# Designing a Minibinder for a Bacterial DUF3303 Protein

The target is a bacterial DUF3303 domain-containing protein.

Target sequence: MPRFLIEVPHENNKQACNQAIQAFKKTGSHFLANADWGCLDGIHKAWIIIELENKEAALLLIPPWYRKKAEVITLQKLALDKPDEAFKQHKV

Starting minibinder: NYLFIMKVIKSIYDKLEAAYKRANKVKSAKTLKSMKDKAIGNARRTFDKYKHLMSPAAKKEATAIIDTFETLLDVVIQTAEEAEAAAANN

All structures and effects described here are computed predictions, unconfirmed by experiment.

## 1. T68W and T71D

In the starting design, the first baseline, Thr68 on helix 3 rests against the target's Pro63 and Pro64, and Thr71 against its Lys26. With T68W and T71D, the variant ranks worse and has no reliable placement. Tryptophan may be too bulky beside the prolines, though aspartate could also be responsible.

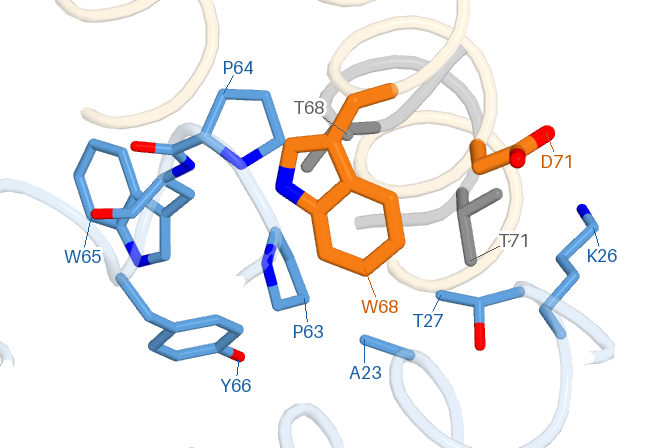
T68W and T71D near target Lys26, Pro63 and Pro64, with old side chains gray, new ones orange and target residues blue. Here and below, any dashes link polar atoms that lie close in one sampled model; only those that persist from model to model count as bonds in the text.

## 2. D67I and F69Y

D67I replaces an aspartate that grazes target Thr27, while F69Y adds a hydroxyl to a ring lying against target Trp65. The pair comes out behind in the prediction, with an uncertain binding mode. One possible cost is burying that hydroxyl without a partner.

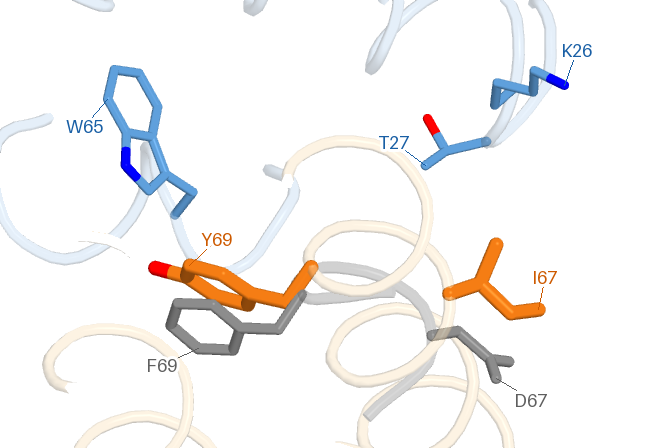
F69Y and D67I with target Lys26, Thr27 and Trp65.

## 3. E17W and Y20T

E17W and Y20T alter helix 1 residues that both touch target Trp65. Glu17 also forms a salt bridge with target Lys68, and Tyr20 a hydrogen bond with target Gln19. The result is a poorer predicted binder. Its position is unresolved, but tryptophan cannot keep the salt bridge, and threonine probably lacks tyrosine's reach.

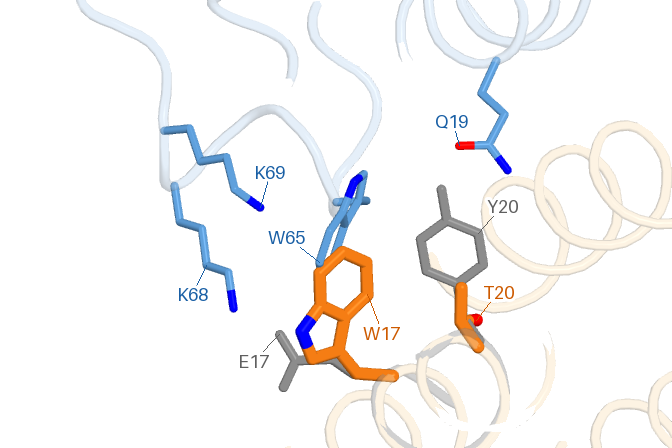
E17W and Y20T overlaid on the baseline pose, near target Gln19, Trp65 and Lys68.

## 4. E17S and L72Y

E17S shortens the same glutamate, and L72Y enlarges a leucine seated against target Trp65 and Tyr66. The modelled interaction gets weaker, and no dependable complex emerges. Tyrosine may crowd this aromatic surface while serine gives up the salt bridge.

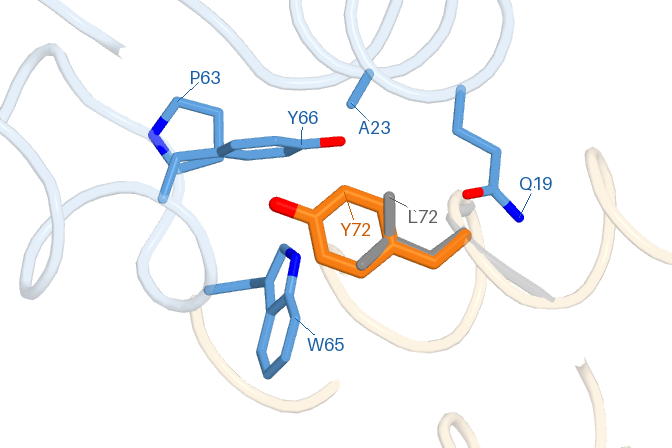
L72Y overlaid on the baseline pose, near target Gln19, Trp65 and Tyr66.

## 5. V75H and V76T

The binder's Val75 lies against target Gln19 and Gln22, whereas Val76 only brushes target Gln15 and Gln19. Together, V75H and V76T are predicted to impair binding. The geometry is uncertain, but histidine may fit poorly where the compact valine sits.

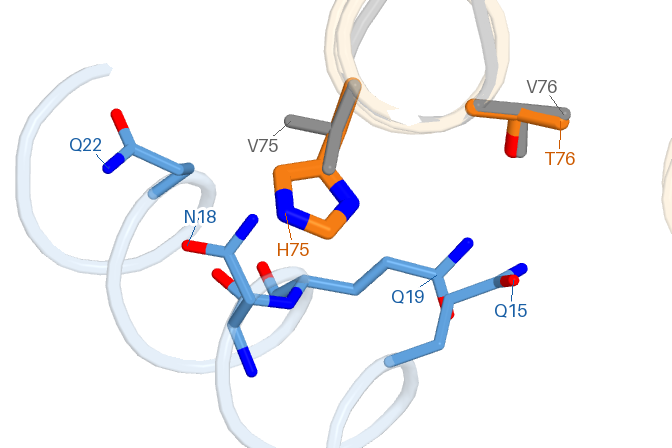
V75H and V76T overlaid on the baseline pose, near target Gln15, Gln19 and Gln22.

## 6. R45K and D67L

R45K changes a helix 2 residue with no lasting target contact, and D67L replaces the aspartate at the edge of target Thr27. This variant ranks far better and becomes the baseline.

Leu67 now packs against Thr27, while Lys45 still lacks a steady partner. Further along helix 3, the Leu72 backbone hydrogen-bonds to target Gln19, Val75 reaches target Asn18, and Thr79 hydrogen-bonds to target Gln15. Leucine plausibly suits threonine's methyl group better than a carboxylate does, helping the helix settle, although neither mutation is tested alone.

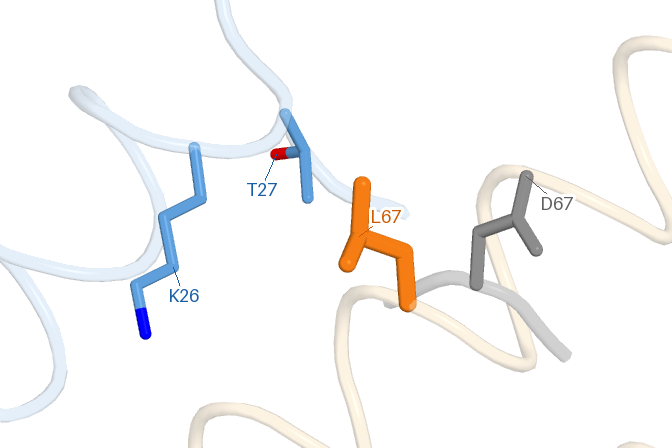
D67L beside target Lys26 and Thr27.

## 7. Y20Q and I65L

Y20Q replaces the tyrosine spanning target Gln19 and Trp65, and I65L reshapes a side chain touching target Pro64. The variant ranks worse than the new baseline. Gln20 keeps Trp65 but loses Gln19, and Leu65 still meets Pro64. Binder Val76 gains contact with target Gln15 as Thr79 loses its hydrogen bond there, suggesting a less favorable seating of helix 3.

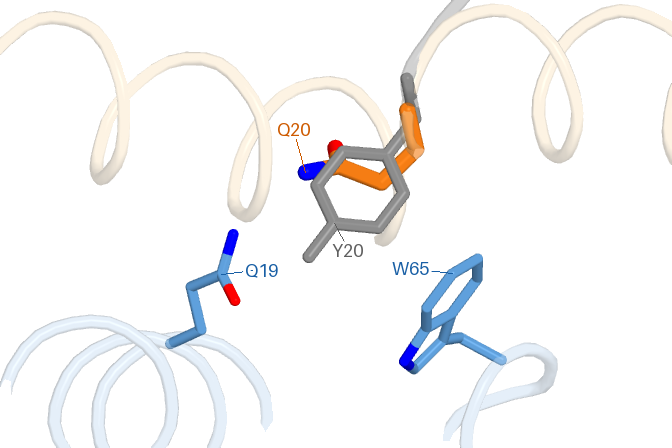
Y20Q with target Gln19 and Trp65.

## 8. E61D and A64L

Binder Glu61 pairs with target Arg67, and Ala64 sits against target Pro64. With E61D and A64L, the design comes out behind in the prediction. The salt bridge survives, and Leu64 touches target Thr27 as well as Pro64, so the contacts do not explain the setback.

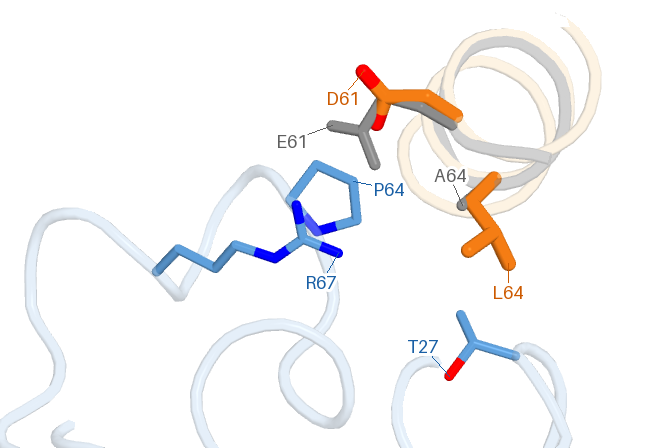
A64L and E61D with target Thr27, Pro64 and Arg67.

## 9. T71N and T79L

T71N alters a threonine lying against target Gln22 and Lys26, and T79L replaces the one hydrogen-bonded to target Gln15. The modelled interaction gets much weaker, with no trustworthy pose. Leucine's side chain cannot make that bond, and the more polar asparagine may pack poorly.

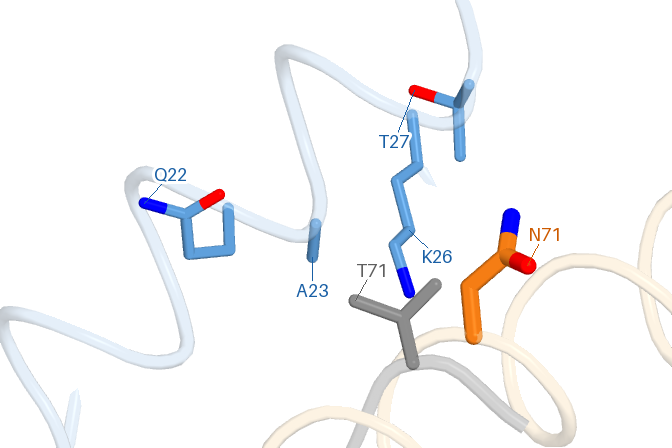
T71N among target Gln22, Ala23, Lys26 and Thr27.

## 10. Y20L and L72K

Y20L and L72K change residues that both contact target Gln19 and Trp65, with Leu72 also reaching target Tyr66. This is a far poorer predicted binder, and it cannot be placed reliably. Burying a charge at position 72 is a likely cost, perhaps compounded by losing the tyrosine ring.

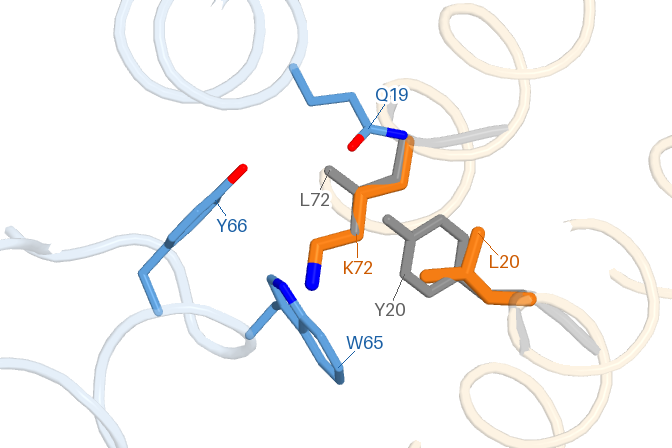
L72K and Y20L overlaid on the baseline pose, near target Gln19, Trp65 and Tyr66.

## 11. N42D and A64E

N42D affects a helix 2 residue without a steady target partner, while A64E replaces the alanine against target Pro64. The ranking is essentially unchanged, and the baseline stays. Glu64 keeps the proline contact and adds a salt bridge to target Arg67. Such exposed ion pairs often contribute little, because water already solvates both charges well.

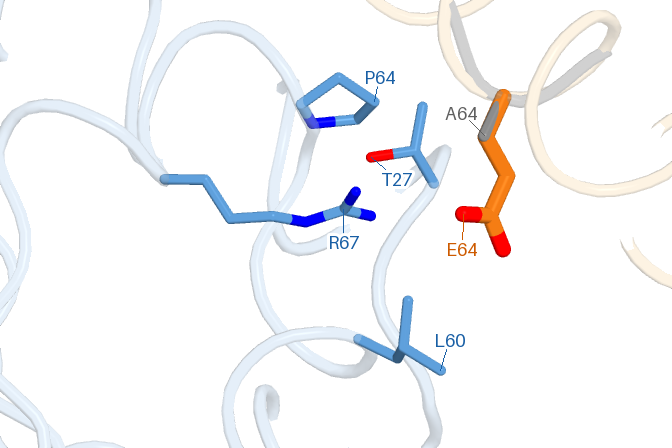
A64E with target Pro64 and Arg67.

## 12. Y20N and E61Y

Y20N shortens the tyrosine touching target Gln19 and Trp65, and E61Y removes the charge paired with target Arg67. The variant comes out about level in the prediction and is not carried forward. Asn20 makes only glancing contact, binder Glu17 leaves Trp65, and Tyr61 lies against target Pro64. The new ring packing may offset the losses, or the lost contacts may matter little.

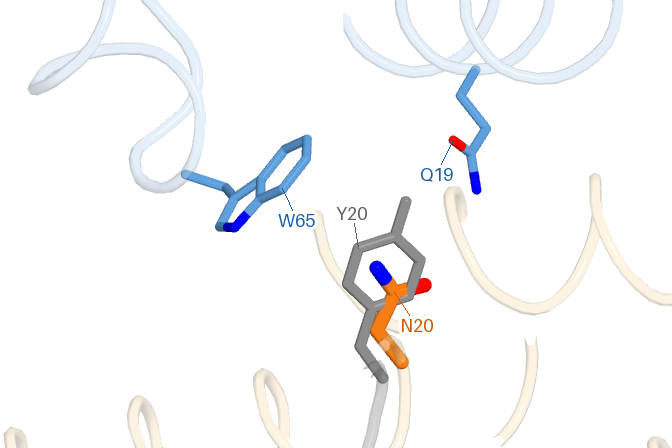
Y20N beside target Gln19 and Trp65.

## 13. Y20F and L67E

Y20F removes the hydroxyl from the tyrosine bonded to target Gln19, and L67E puts a charge where leucine meets target Thr27. The pair is predicted to impair binding. Phe20 retains the ring packing without the hydrogen bond, while Glu67 scarcely reaches Thr27. The resemblance to the original Asp67 suggests that acids suit this position poorly, though the missing hydroxyl may contribute.

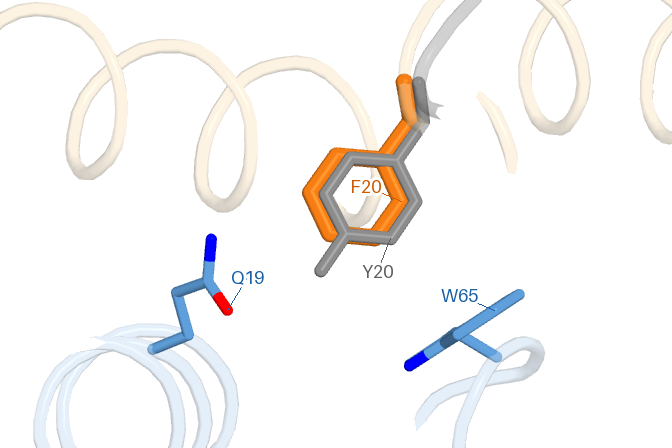
Y20F with target Gln19 and Trp65.

## 14. N24S and Q78R

Binder Asn24 hydrogen-bonds to target Gln15, and Gln78 skims target Asn18. Introducing N24S and Q78R makes the design rank far worse and leaves its placement in doubt. Serine may be too short for the bond, or arginine awkward beside the target helix, but the old contacts hardly explain so large a drop.

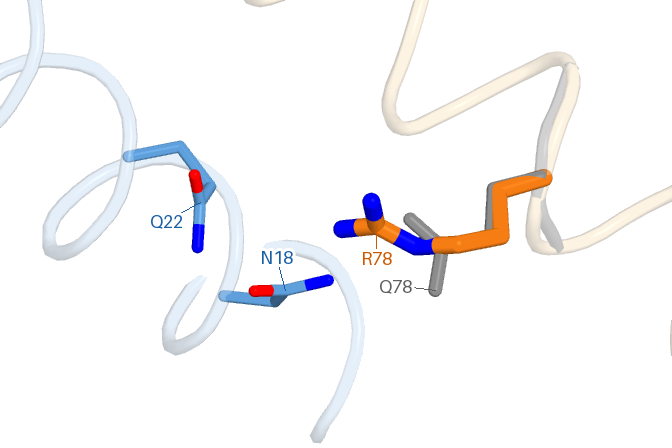
Q78R overlaid on the baseline pose, near target Asn18 and Gln22.

## 15. Y20L and V75K

Y20L again removes the ring beside target Gln19 and Trp65, now with V75K at the valine nestled among target Asn18, Gln19 and Gln22. The variant falls far behind in the prediction, without a credible complex. Lysine may be too long and charged for the valine's niche, although its effect cannot be separated from that of Y20L.

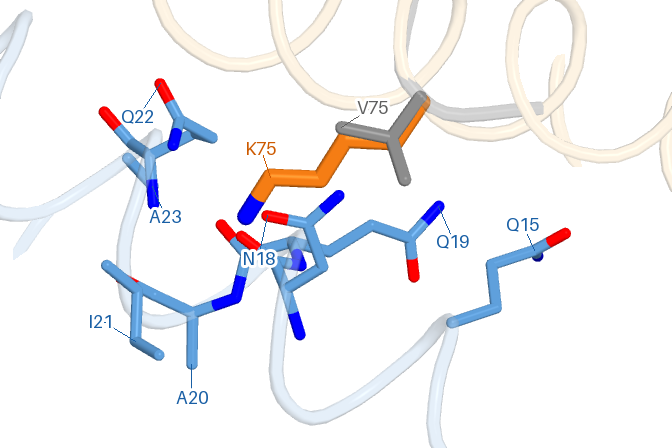
V75K overlaid on the baseline pose, near target Asn18, Gln19 and Gln22.

## 16. Y13I and L72R

Y13I replaces a ring covering target Pro64 and Trp65, and L72R replaces the leucine against target Gln19, Trp65 and Tyr66. The modelled interaction weakens sharply, and the arrangement is unresolved. Arginine, like lysine, probably brings charge into a site suited to hydrocarbon, while isoleucine offers no flat aromatic face.

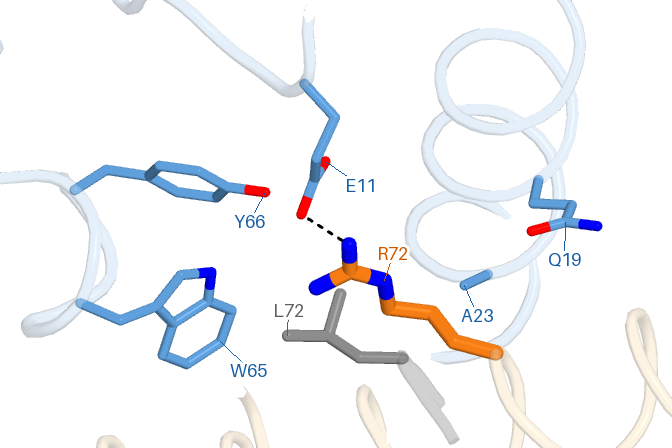
L72R with target Gln19, Trp65 and Tyr66.

## 17. L67P and T68Y

Binder Leu67 rests on target Thr27, while Thr68 lightly touches that residue and the target stretch from Pro63 to Trp65. L67P with T68Y is predicted to impair binding severely, yielding no reliable pose. Proline probably disrupts helix 3, and tyrosine, like tryptophan earlier, may be too large for position 68.

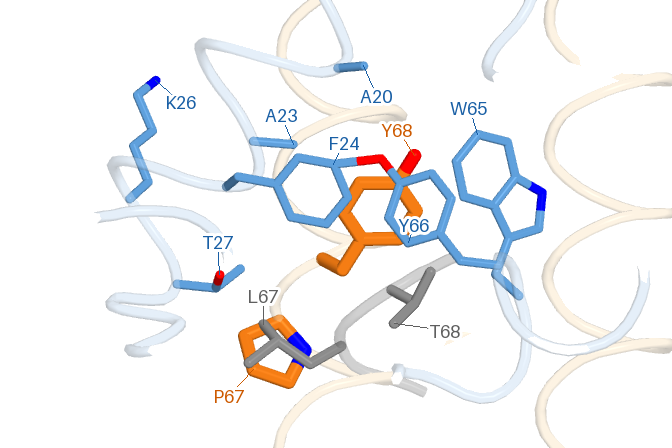
T68Y and L67P near target Ala23, Thr27, Trp65 and Tyr66.

## 18. T71A and V76T

T71A trims the threonine against target Gln22 and Lys26, and V76T puts a hydroxyl where valine grazes target Gln15 and Gln19. The variant is a better predicted binder, and both mutations are kept.

Ala71 retains its neighbors and adds target Ala23, while Thr76 hydrogen-bonds to Gln19. Binder Thr79 now packs against Gln15, and Leu67 leaves target Thr27. Alanine may let the helices approach more closely, while threonine adds a polar partner with little change in shape. V76T also appears in the poorer variant 5, which suggests that V75H is the liability there, but neither mutation here can take sole credit.

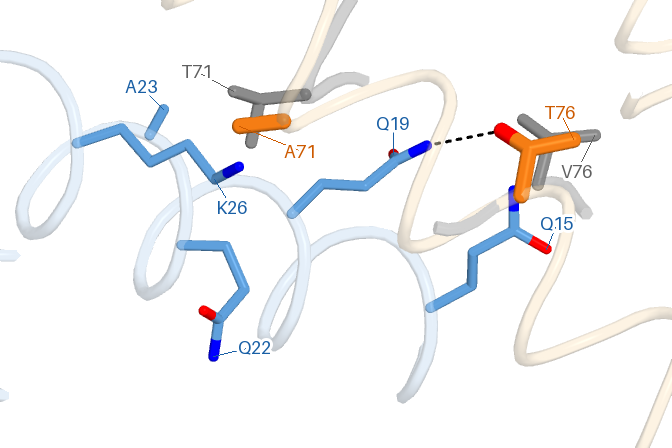
T71A and V76T with target Gln15, Gln19, Gln22, Ala23 and Lys26.

## The resulting design

The best design overall is variant 18, which carries R45K, D67L, T71A and V76T. It ranks far better than the start, and its interface is predicted with confidence.

Final sequence: NYLFIMKVIKSIYDKLEAAYKRANKVKSAKTLKSMKDKAIGNARKTFDKYKHLMSPAAKKEATAIILTFEALLDVTIQTAEEAEAAAANN

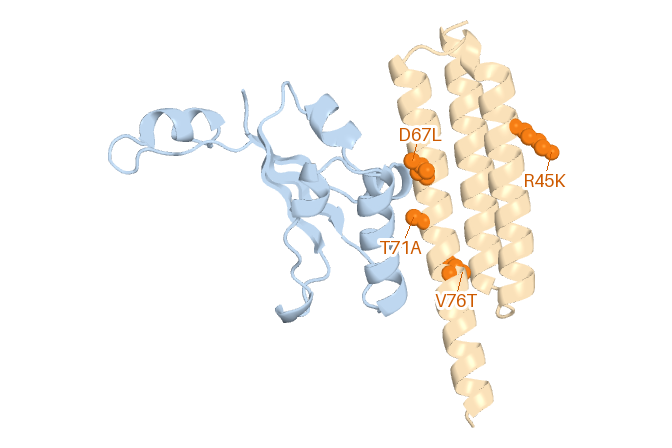
The final complex, with the target pale blue, the binder pale orange and side chains that differ from the start as orange spheres.

## What the target wants from a binder

The predictions favor a largely nonpolar cover over target Pro64, Trp65 and Tyr66, supplied by the binder's aromatic Tyr13 and Phe69 and aliphatic Ala64, Ile65 and Leu72. Binder Glu17 and Tyr20 also flank Trp65, and the small Thr68 fits beside target Pro63.

Along the target helix from Gln15 to Thr27, they favor uncharged packing: leucine at binder position 67, finally resting on target Lys26, then compact Ala71, Val75, Thr76 and Thr79. Target Gln19 hydrogen-bonds with binder Tyr20, Thr76 and the Leu72 backbone. Salt bridges join binder Glu61 to target Arg67 and binder Asp74 to target Lys26, although Glu61 and Tyr20 can be replaced together with little predicted change.

Because the mutations come in pairs, individual preferences remain inferences. The predictions favor avoiding acids or proline at binder position 67, large rings at 68, more polar residues at 71, and charged or bulky side chains at 72 and 75.